User: A phenylalanine sits on one of this target's helices, with leucine, valine and methionine side chains nearby. The protein is phosphoenolpyruvate--glycerone phosphotransferase from Macrococcus, possibly just one domain of it, and the binder is a 69-residue minibinder.

Target: MMEICVVSHSEEIAAGIQELVSQMAEGLTIKAVGGIDGEIGTSIDAITAMFDEVEDEALVFYDIGSSKMNIEMALEMNDYSQITIAHYPLVEGAFLAGVEMMLGKSKDDILESLKNNFKEKD

Starting binder: QNAIIEALRHMISIVKNLIDKVKAEIEAIDAAGDHDSSVRRRRRMLVTLLEKLRRFLEKLEEELEEAQQ

Here is the predicted structure of the unmutated complex.
Amino acid sequence: MMEICVVSHSEEIAAGIQELVSQMAEGLTIKAVGGIDGEIGTSIDAITAMFDEVEDEALVFYDIGSSKMNIEMALEMNDYSQITIAHYPLVEGAFLAGVEMMLGKSKDDILESLKNNFKEKD
Amino acid sequence: QNAIIEALRHMISIVKNLIDKVKAEIEAIDAAGDHDSSVRRRRRMLVTLLEKLRRFLEKLEEELEEAQQ
Repeated sequence: MMEICVVSHSEEIAAGIQELVSQMAEGLTIKAVGGIDGEIGTSIDAITAMFDEVEDEALVFYDIGSSKMNIEMALEMNDYSQITIAHYPLVEGAFLAGVEMMLGKSKDDILESLKNNFKEKD
Repeated sequence: QNAIIEALRHMISIVKNLIDKVKAEIEAIDAAGDHDSSVRRRRRMLVTLLEKLRRFLEKLEEELEEAQQ
């Protein structure tokens, strides 16, 4: 089953999104990383450790541009062809994607739904 | 303000569409007839998801009502 990954500058935000989506999409695997030692930030090491645990495919959502840059750097450092970056709003996008994953939608179908509902982030 | 109301209306629309998709899947399972244990488990999951989506929709509609006051 496809997974959701969340990267945020805040550990609490990452955990809150994991909780929100998990309550709707019971049984879906949702991985979340955020913060550095309890402070605001993102860790490339935490991101790569999370991506290493993805067994199937995953969509990764992020809060702001520096999180995106760290995700992109992690993808350049290793071969994570199973990871696709979703350039859509973190909370609303992960929610939509989570429900559609429970419906058994393909990665391409979910990306199309995100595109139809949200403006792509730059 | 208007930006908040627009965001709520947008989310309500998304949730309503998701509810319709989940209902359609449950109906498709029921129309197919006989089911093994994995299909029955999937149906139970979809019913639970539908209930959670309906509860979330109710909350969003309450928030929209409050924002419009």

How do the two meet?

Expert: The structures and binding effects here all come from a model, and experiments might show something different. That phenylalanine is the target's F95, contacted by the binder's M11, V15 and L18 from helix 1 and F56 from helix 2. The nonpolar surface continues across the target's M24, V99, M102 and L103. Around it, the binder's H10, R42 and K52 hydrogen-bond to target backbone, while its K21 and K52 form salt bridges with the target's E100 and E26, respectively.

Each candidate carries one or more swaps in the binder and is compared with the template, the best design up to that point.

User: What does R40K do?

Expert: It is predicted to be tolerated, with no real change. Neither arginine nor lysine at this helix 2 position keeps in contact with the target, and the positive charge is preserved. The starting design remains the template.

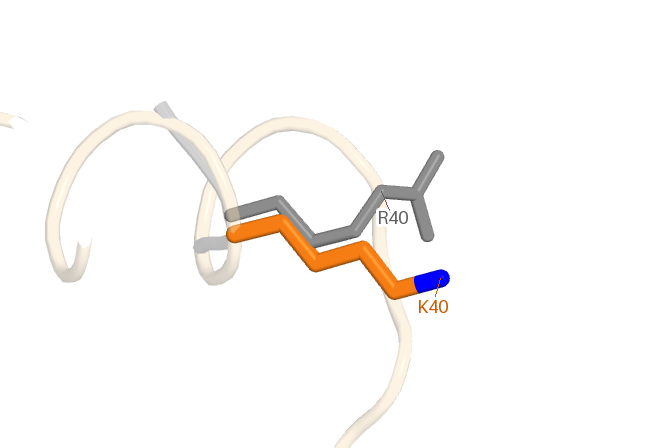
R40K is shown with no target residue near enough to draw; close-ups use gray for the old side chain, orange for the new and blue for target residues. These views use one predicted model apiece and draw its polar contacts as dashes; the description keeps to bonds found in a majority of the models.

User: And V22Q+L49F+L53F?

Expert: This candidate is predicted to impair binding severely, and the model cannot place it reliably. In the template, V22 of helix 1 rests against the target's L103, while on helix 2, L49 meets the target's M24 and V99, and L53 meets V99. A polar amide and two rigid rings may fit this nonpolar surface poorly, but their effects cannot be separated.

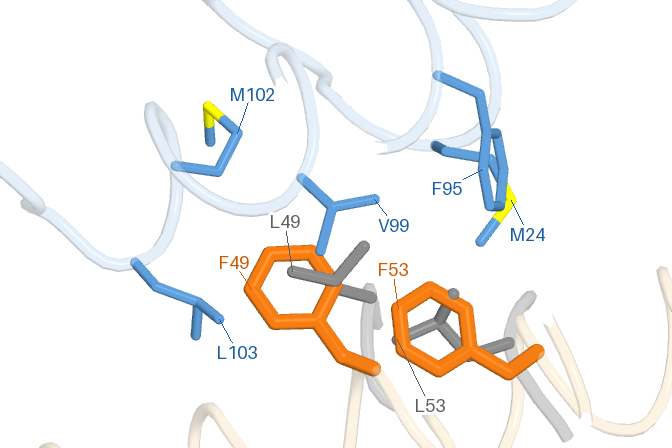
L49F and L53F are shown with the target's M24, F95, V99, M102 and L103.

User: What about L53W by itself?

Expert: It is predicted to be very damaging. The leucine lies against the target's V99, whereas the tryptophan candidate has no trustworthy bound arrangement. The indole is probably too large for the space, so the template keeps L53.

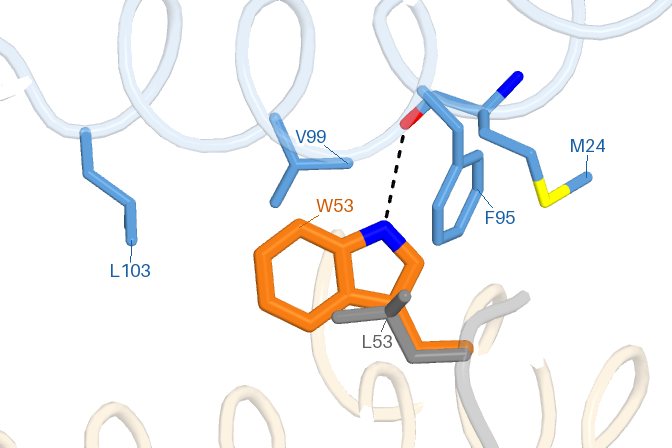
L53W is shown with the target's M24, F95, V99 and L103.

User: How does E25Q fare?

Expert: The swap is predicted to improve binding. E25 on helix 1 only grazes the target's L103, but glutamine settles against that residue and hydrogen-bonds to its backbone. An amide can donate a hydrogen bond to a carbonyl, which a charged glutamate cannot, and that plausibly explains the gain. Although the binder's F56 loses contact with the target's M24, this candidate becomes the template.

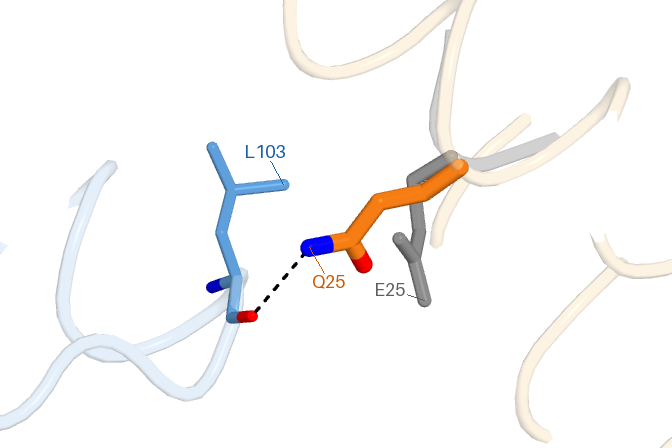
E25Q is shown with the target's L103.

User: What happens with L49F alone?

Expert: Binding is predicted to be badly impaired. L49 touches the target's M24 in the current template, and with phenylalanine there the model finds no convincing complex. Being hydrophobic is apparently not enough, and a broad, flat ring may not fit where the branched leucine does.

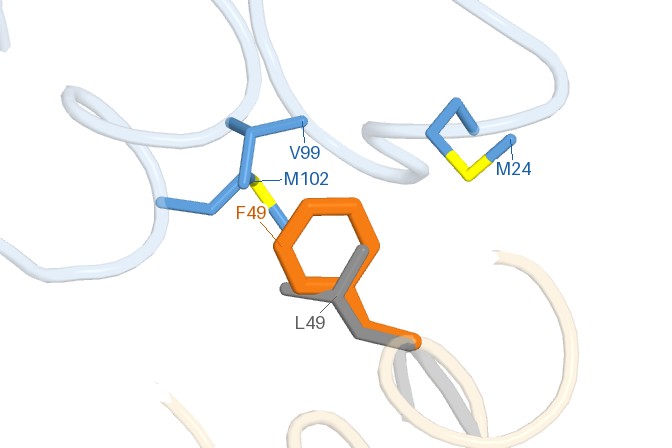
L49F, overlaid on the template's pose, is shown with the target's M24, V99 and M102.

User: And F56Y?

Expert: This one is predicted to be tolerated, leaving binding about level. Either ring at this helix 2 position sits against the target's F95, so the aromatic contact survives and the added hydroxyl seems to find room. With nothing gained, the template keeps F56.

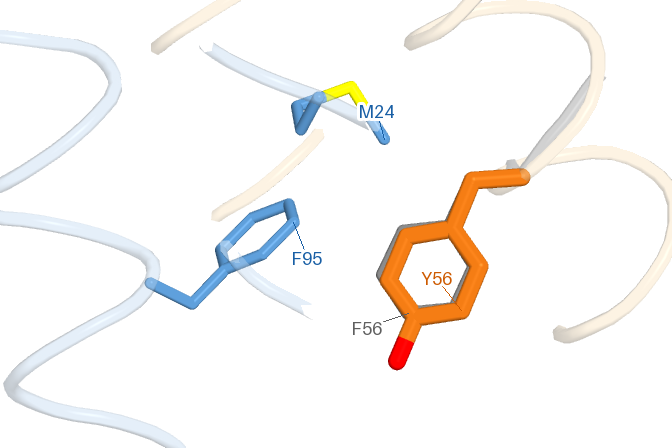
F56Y is shown with the target's M24 and F95.

User: What does R42Y do?

Expert: It is predicted to be highly damaging. R42 on helix 2 hydrogen-bonds to the backbone of the target's M102 and L103, at the end of a helix, and the tyrosine candidate cannot be positioned with confidence. Carbonyls at a helix end suit a long, positively charged donor, a role tyrosine probably cannot fill.

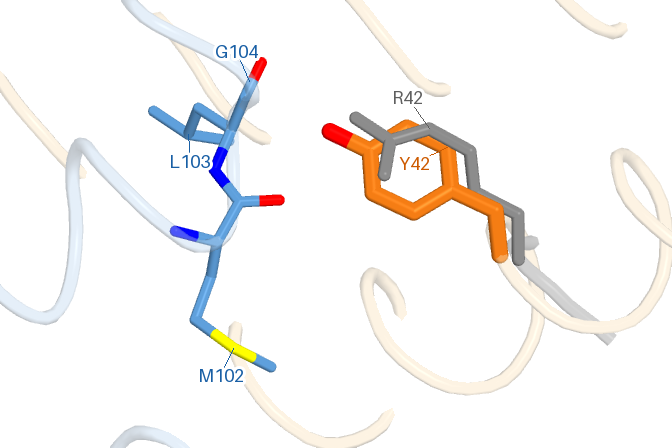
R42Y, overlaid on the template's pose, is shown with the target's M102, L103 and G104.

User: How about I14K+V15Y+F56P?

Expert: Together they are predicted to impair binding drastically, leaving no dependable model of the complex. In the template, I14 lies against the target's N117 and F118, and both V15 and F56 touch its F95. Lysine brings charge into a nonpolar contact, tyrosine adds bulk, and proline removes an aromatic ring while tending to break helices. Any of these could be responsible.

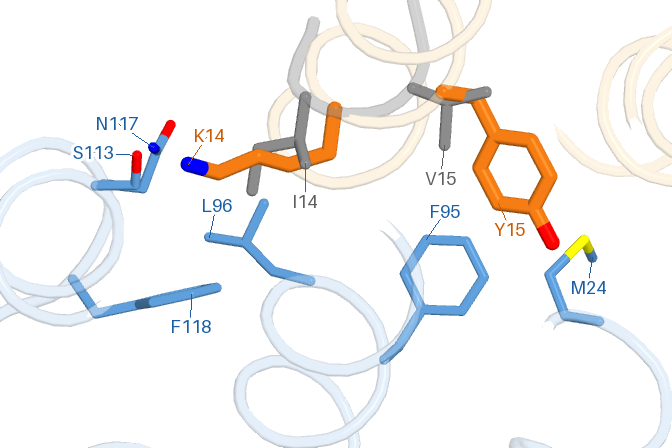
I14K and V15Y, overlaid on the template's pose, are shown with target residues including F95, L96, N117 and F118.

User: What about M11F?

Expert: M11F is predicted to be advantageous and joins the template. Phenylalanine on helix 1 meets the same target residues as methionine, E92 and F95, but a rigid ring may make a better partner for F95. Other contacts shift too: the binder's I14 gains the target's L96 and its L53 gains F95, while L49 and L53 both lose M24.

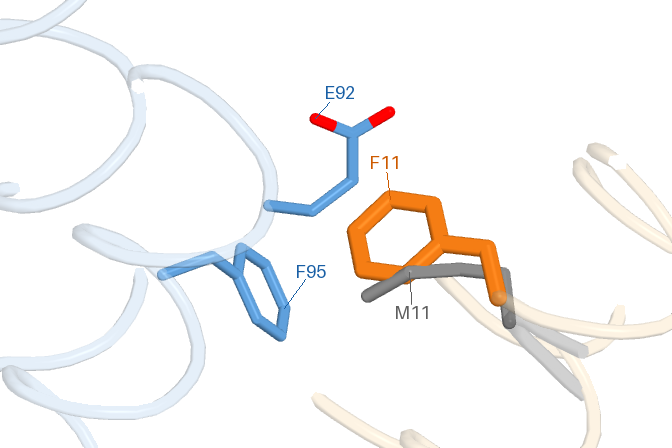
M11F is shown with the target's E92 and F95.

User: And Q1S+K21E+E66K?

Expert: The combination is predicted to improve binding, and all three swaps are carried forward. Positions 1 and 66, near the binder's ends, have no lasting contact with the target before or after. On helix 1, K21 pairs with the target's E100, whereas E21 forms a salt bridge with its K105, despite lying near the like charge of E100. The binder's L49 also regains the target's V99, and I14 loses L96.

Trading one salt bridge for another does not obviously explain the gain, and no swap here can be credited individually.

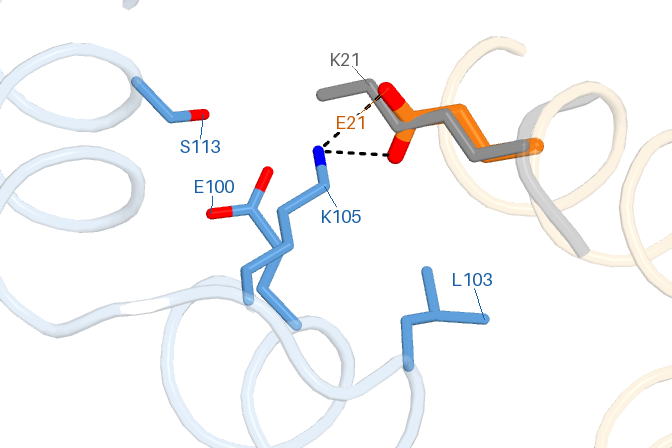
K21E is shown with the target's E100, L103, K105 and S113.

User: What comes of L18I+L49Y+F56K?

Expert: This set is predicted to be severely damaging, and its placement on the target is uncertain. In the template, L18 spans the target's F95, L96 and V99, L49 meets M24 and V99, and F56 meets L20 and F95. Tyrosine may repeat the trouble seen with phenylalanine at 49, though reshaping 18 or putting a charge at 56 could also contribute.

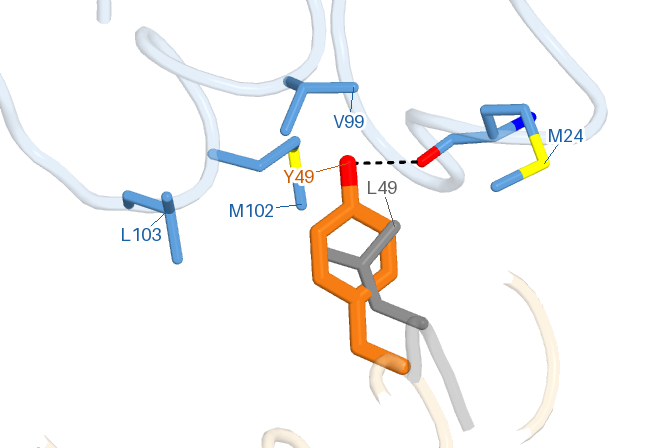
L49Y is shown with the target's M24, V99, M102 and L103.

User: How does E27A fare?

Expert: It is predicted to be tolerated, with binding essentially unchanged. Neither side chain at this helix 1 position engages the target, and alanine suits a helix. The template stays as it is.

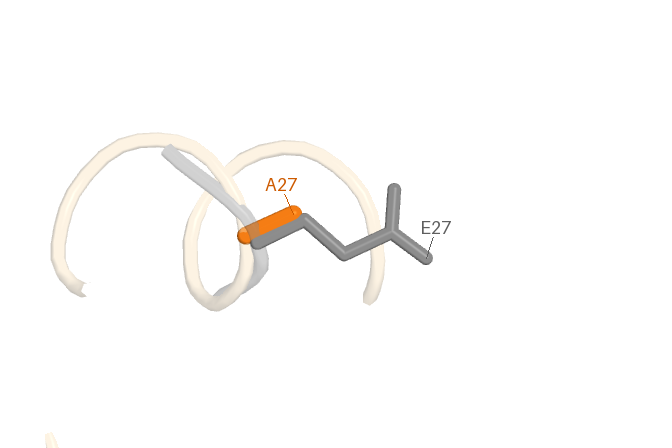
E27A is shown with no target residue close enough to appear.

User: And H10N+T48S+R55K?

Expert: These swaps are predicted to be tolerated but bring no advantage, so none is kept. Asparagine on helix 1 preserves the histidine's hydrogen bond to the backbone of the target's N117, while giving up its contact with F118. The binder's I14 picks up the target's L96. Positions 48 and 55 on helix 2 stay clear of the interface.

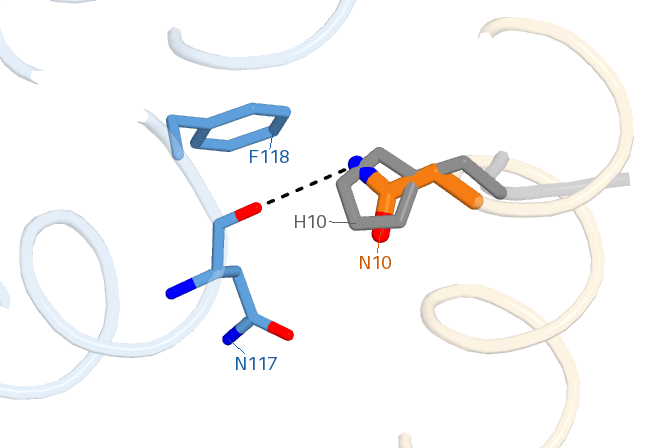
H10N is shown with the target's N117 and F118.

User: What does L18A do?

Expert: It is predicted to impair binding, so L18 stays. Leucine reaches from helix 1 across the target's F95, L96 and V99, whereas alanine only brushes V99. The binder's L49 also loses V99. Its I14 gains the target's L96, but that apparently cannot make up for a gap in the middle of the nonpolar interface.

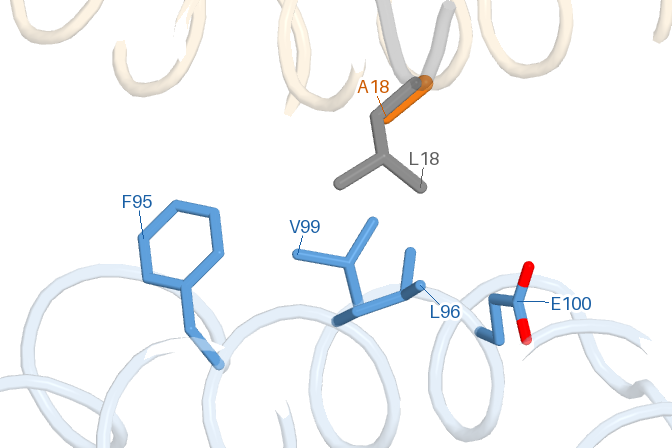
L18A is shown with the target's F95, L96, V99 and E100.

User: What about T48S on its own?

Expert: No appreciable change is predicted: the swap is tolerated and is not adopted. Threonine and serine both lack a persistent target contact, so the lost methyl group probably has nothing to contribute.

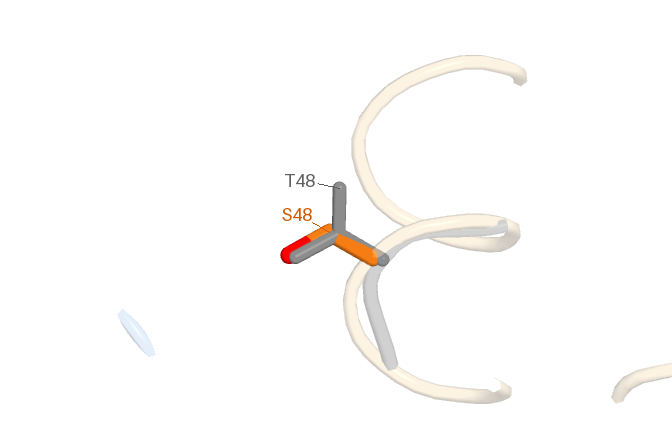
T48S is shown with no target residue within drawing range.

User: And H10N+R55K+E62V?

Expert: The candidate is predicted to be tolerated, about even with the template, which is retained. N10 again holds the backbone of the target's N117 without touching F118, and the binder's I14 again reaches L96. Positions 55 and 62 on helix 2 do not engage the target, which may be why even exchanging a charge for valine matters so little.

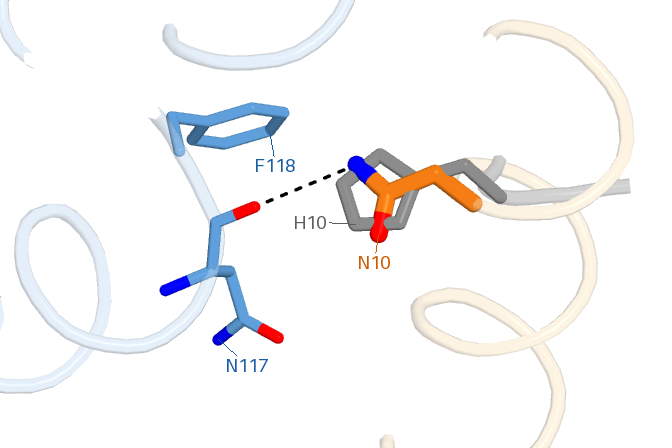
H10N is shown beside the target's N117 and F118.

User: How about R41A?

Expert: Removing this arginine is predicted to be tolerated, with no gain to carry forward. Unlike its neighbor R42, the binder's R41 has no stable hold on the target, and neither does alanine. The contrast suggests that R42 matters for its particular hydrogen bonds, more than for adding positive charge to this stretch.

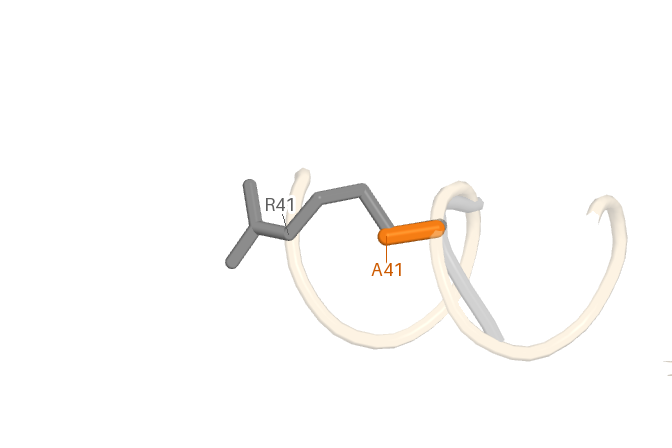
R41A is shown with no target residue near enough to include.

User: What does H10N do alone?

Expert: By itself it is also predicted to be tolerated, neither helping nor hurting. The hydrogen bond to the backbone of the target's N117 persists, the F118 contact goes, and the binder's I14 gains L96. The histidine ring therefore seems dispensable when that bond is kept, though the template retains H10.

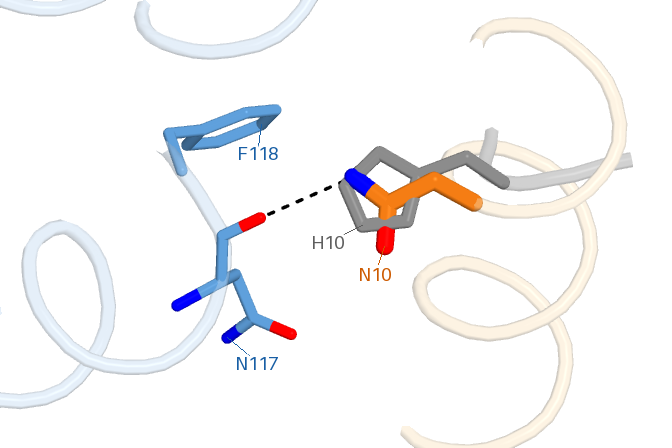
The lone H10N swap is shown with the target's N117 and F118.

User: And H10R+V22E+Q25W?

Expert: These are predicted to impair binding greatly, and no credible bound structure emerges. In the template, H10 meets the target's N117 and F118, V22 rests on L103, and Q25 both touches L103 and bonds to its backbone. Arginine may be too long, glutamate puts a charge against a leucine, and tryptophan replaces the amide with a bulky ring. Which matters most is unresolved, and none is kept.

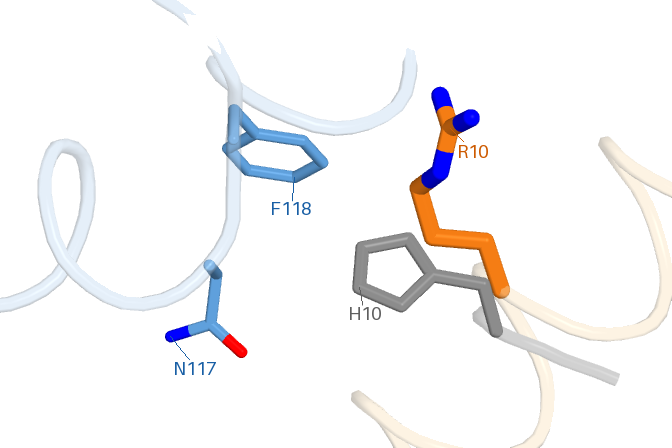
H10R is shown with the target's N117 and F118.

User: Which design comes out best overall?

Expert: The template carrying Q1S+M11F+K21E+E25Q+E66K. It is predicted to bind far better than the starting design, and its interface is modelled with confidence.

Final binder: SNAIIEALRHFISIVKNLIDEVKAQIEAIDAAGDHDSSVRRRRRMLVTLLEKLRRFLEKLEEELEKAQQ

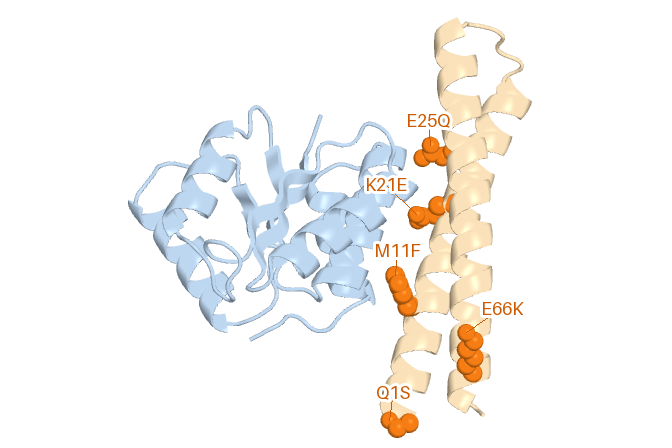
The whole final complex is shown with the target in pale blue, the binder in pale orange and side chains that differ from the start as orange spheres.

User: So what does this target want from a binder?

Expert: The predictions favor a closely fitted nonpolar center over the target's F95 and V99. On the binder, that means phenylalanine at 11, a leucine-sized side chain at 18, leucines at 49 and 53, and phenylalanine or tyrosine at 56. I14, V15, V22 and M45 complete the surface, though none is changed alone.

Around that center, they favor hydrogen-bond donors for the target's backbone: glutamine at binder position 25 for L103, arginine at 42 for M102 and L103, and histidine or asparagine at 10 for N117. The binder's K52 links to the target's Q23 and E26 but is never varied, and its E21 pairs with K105 but is supported only as part of a combination. Positions 27, 40, 41, 48, 55 and 62 accept the swaps tried without benefit.

The predictions argue against aromatic rings at 49, tryptophan at 53, alanine at 18 and tyrosine at 42. Charges at 14, 22 or 56 and proline at 56 also look risky, although that evidence comes only from combined swaps.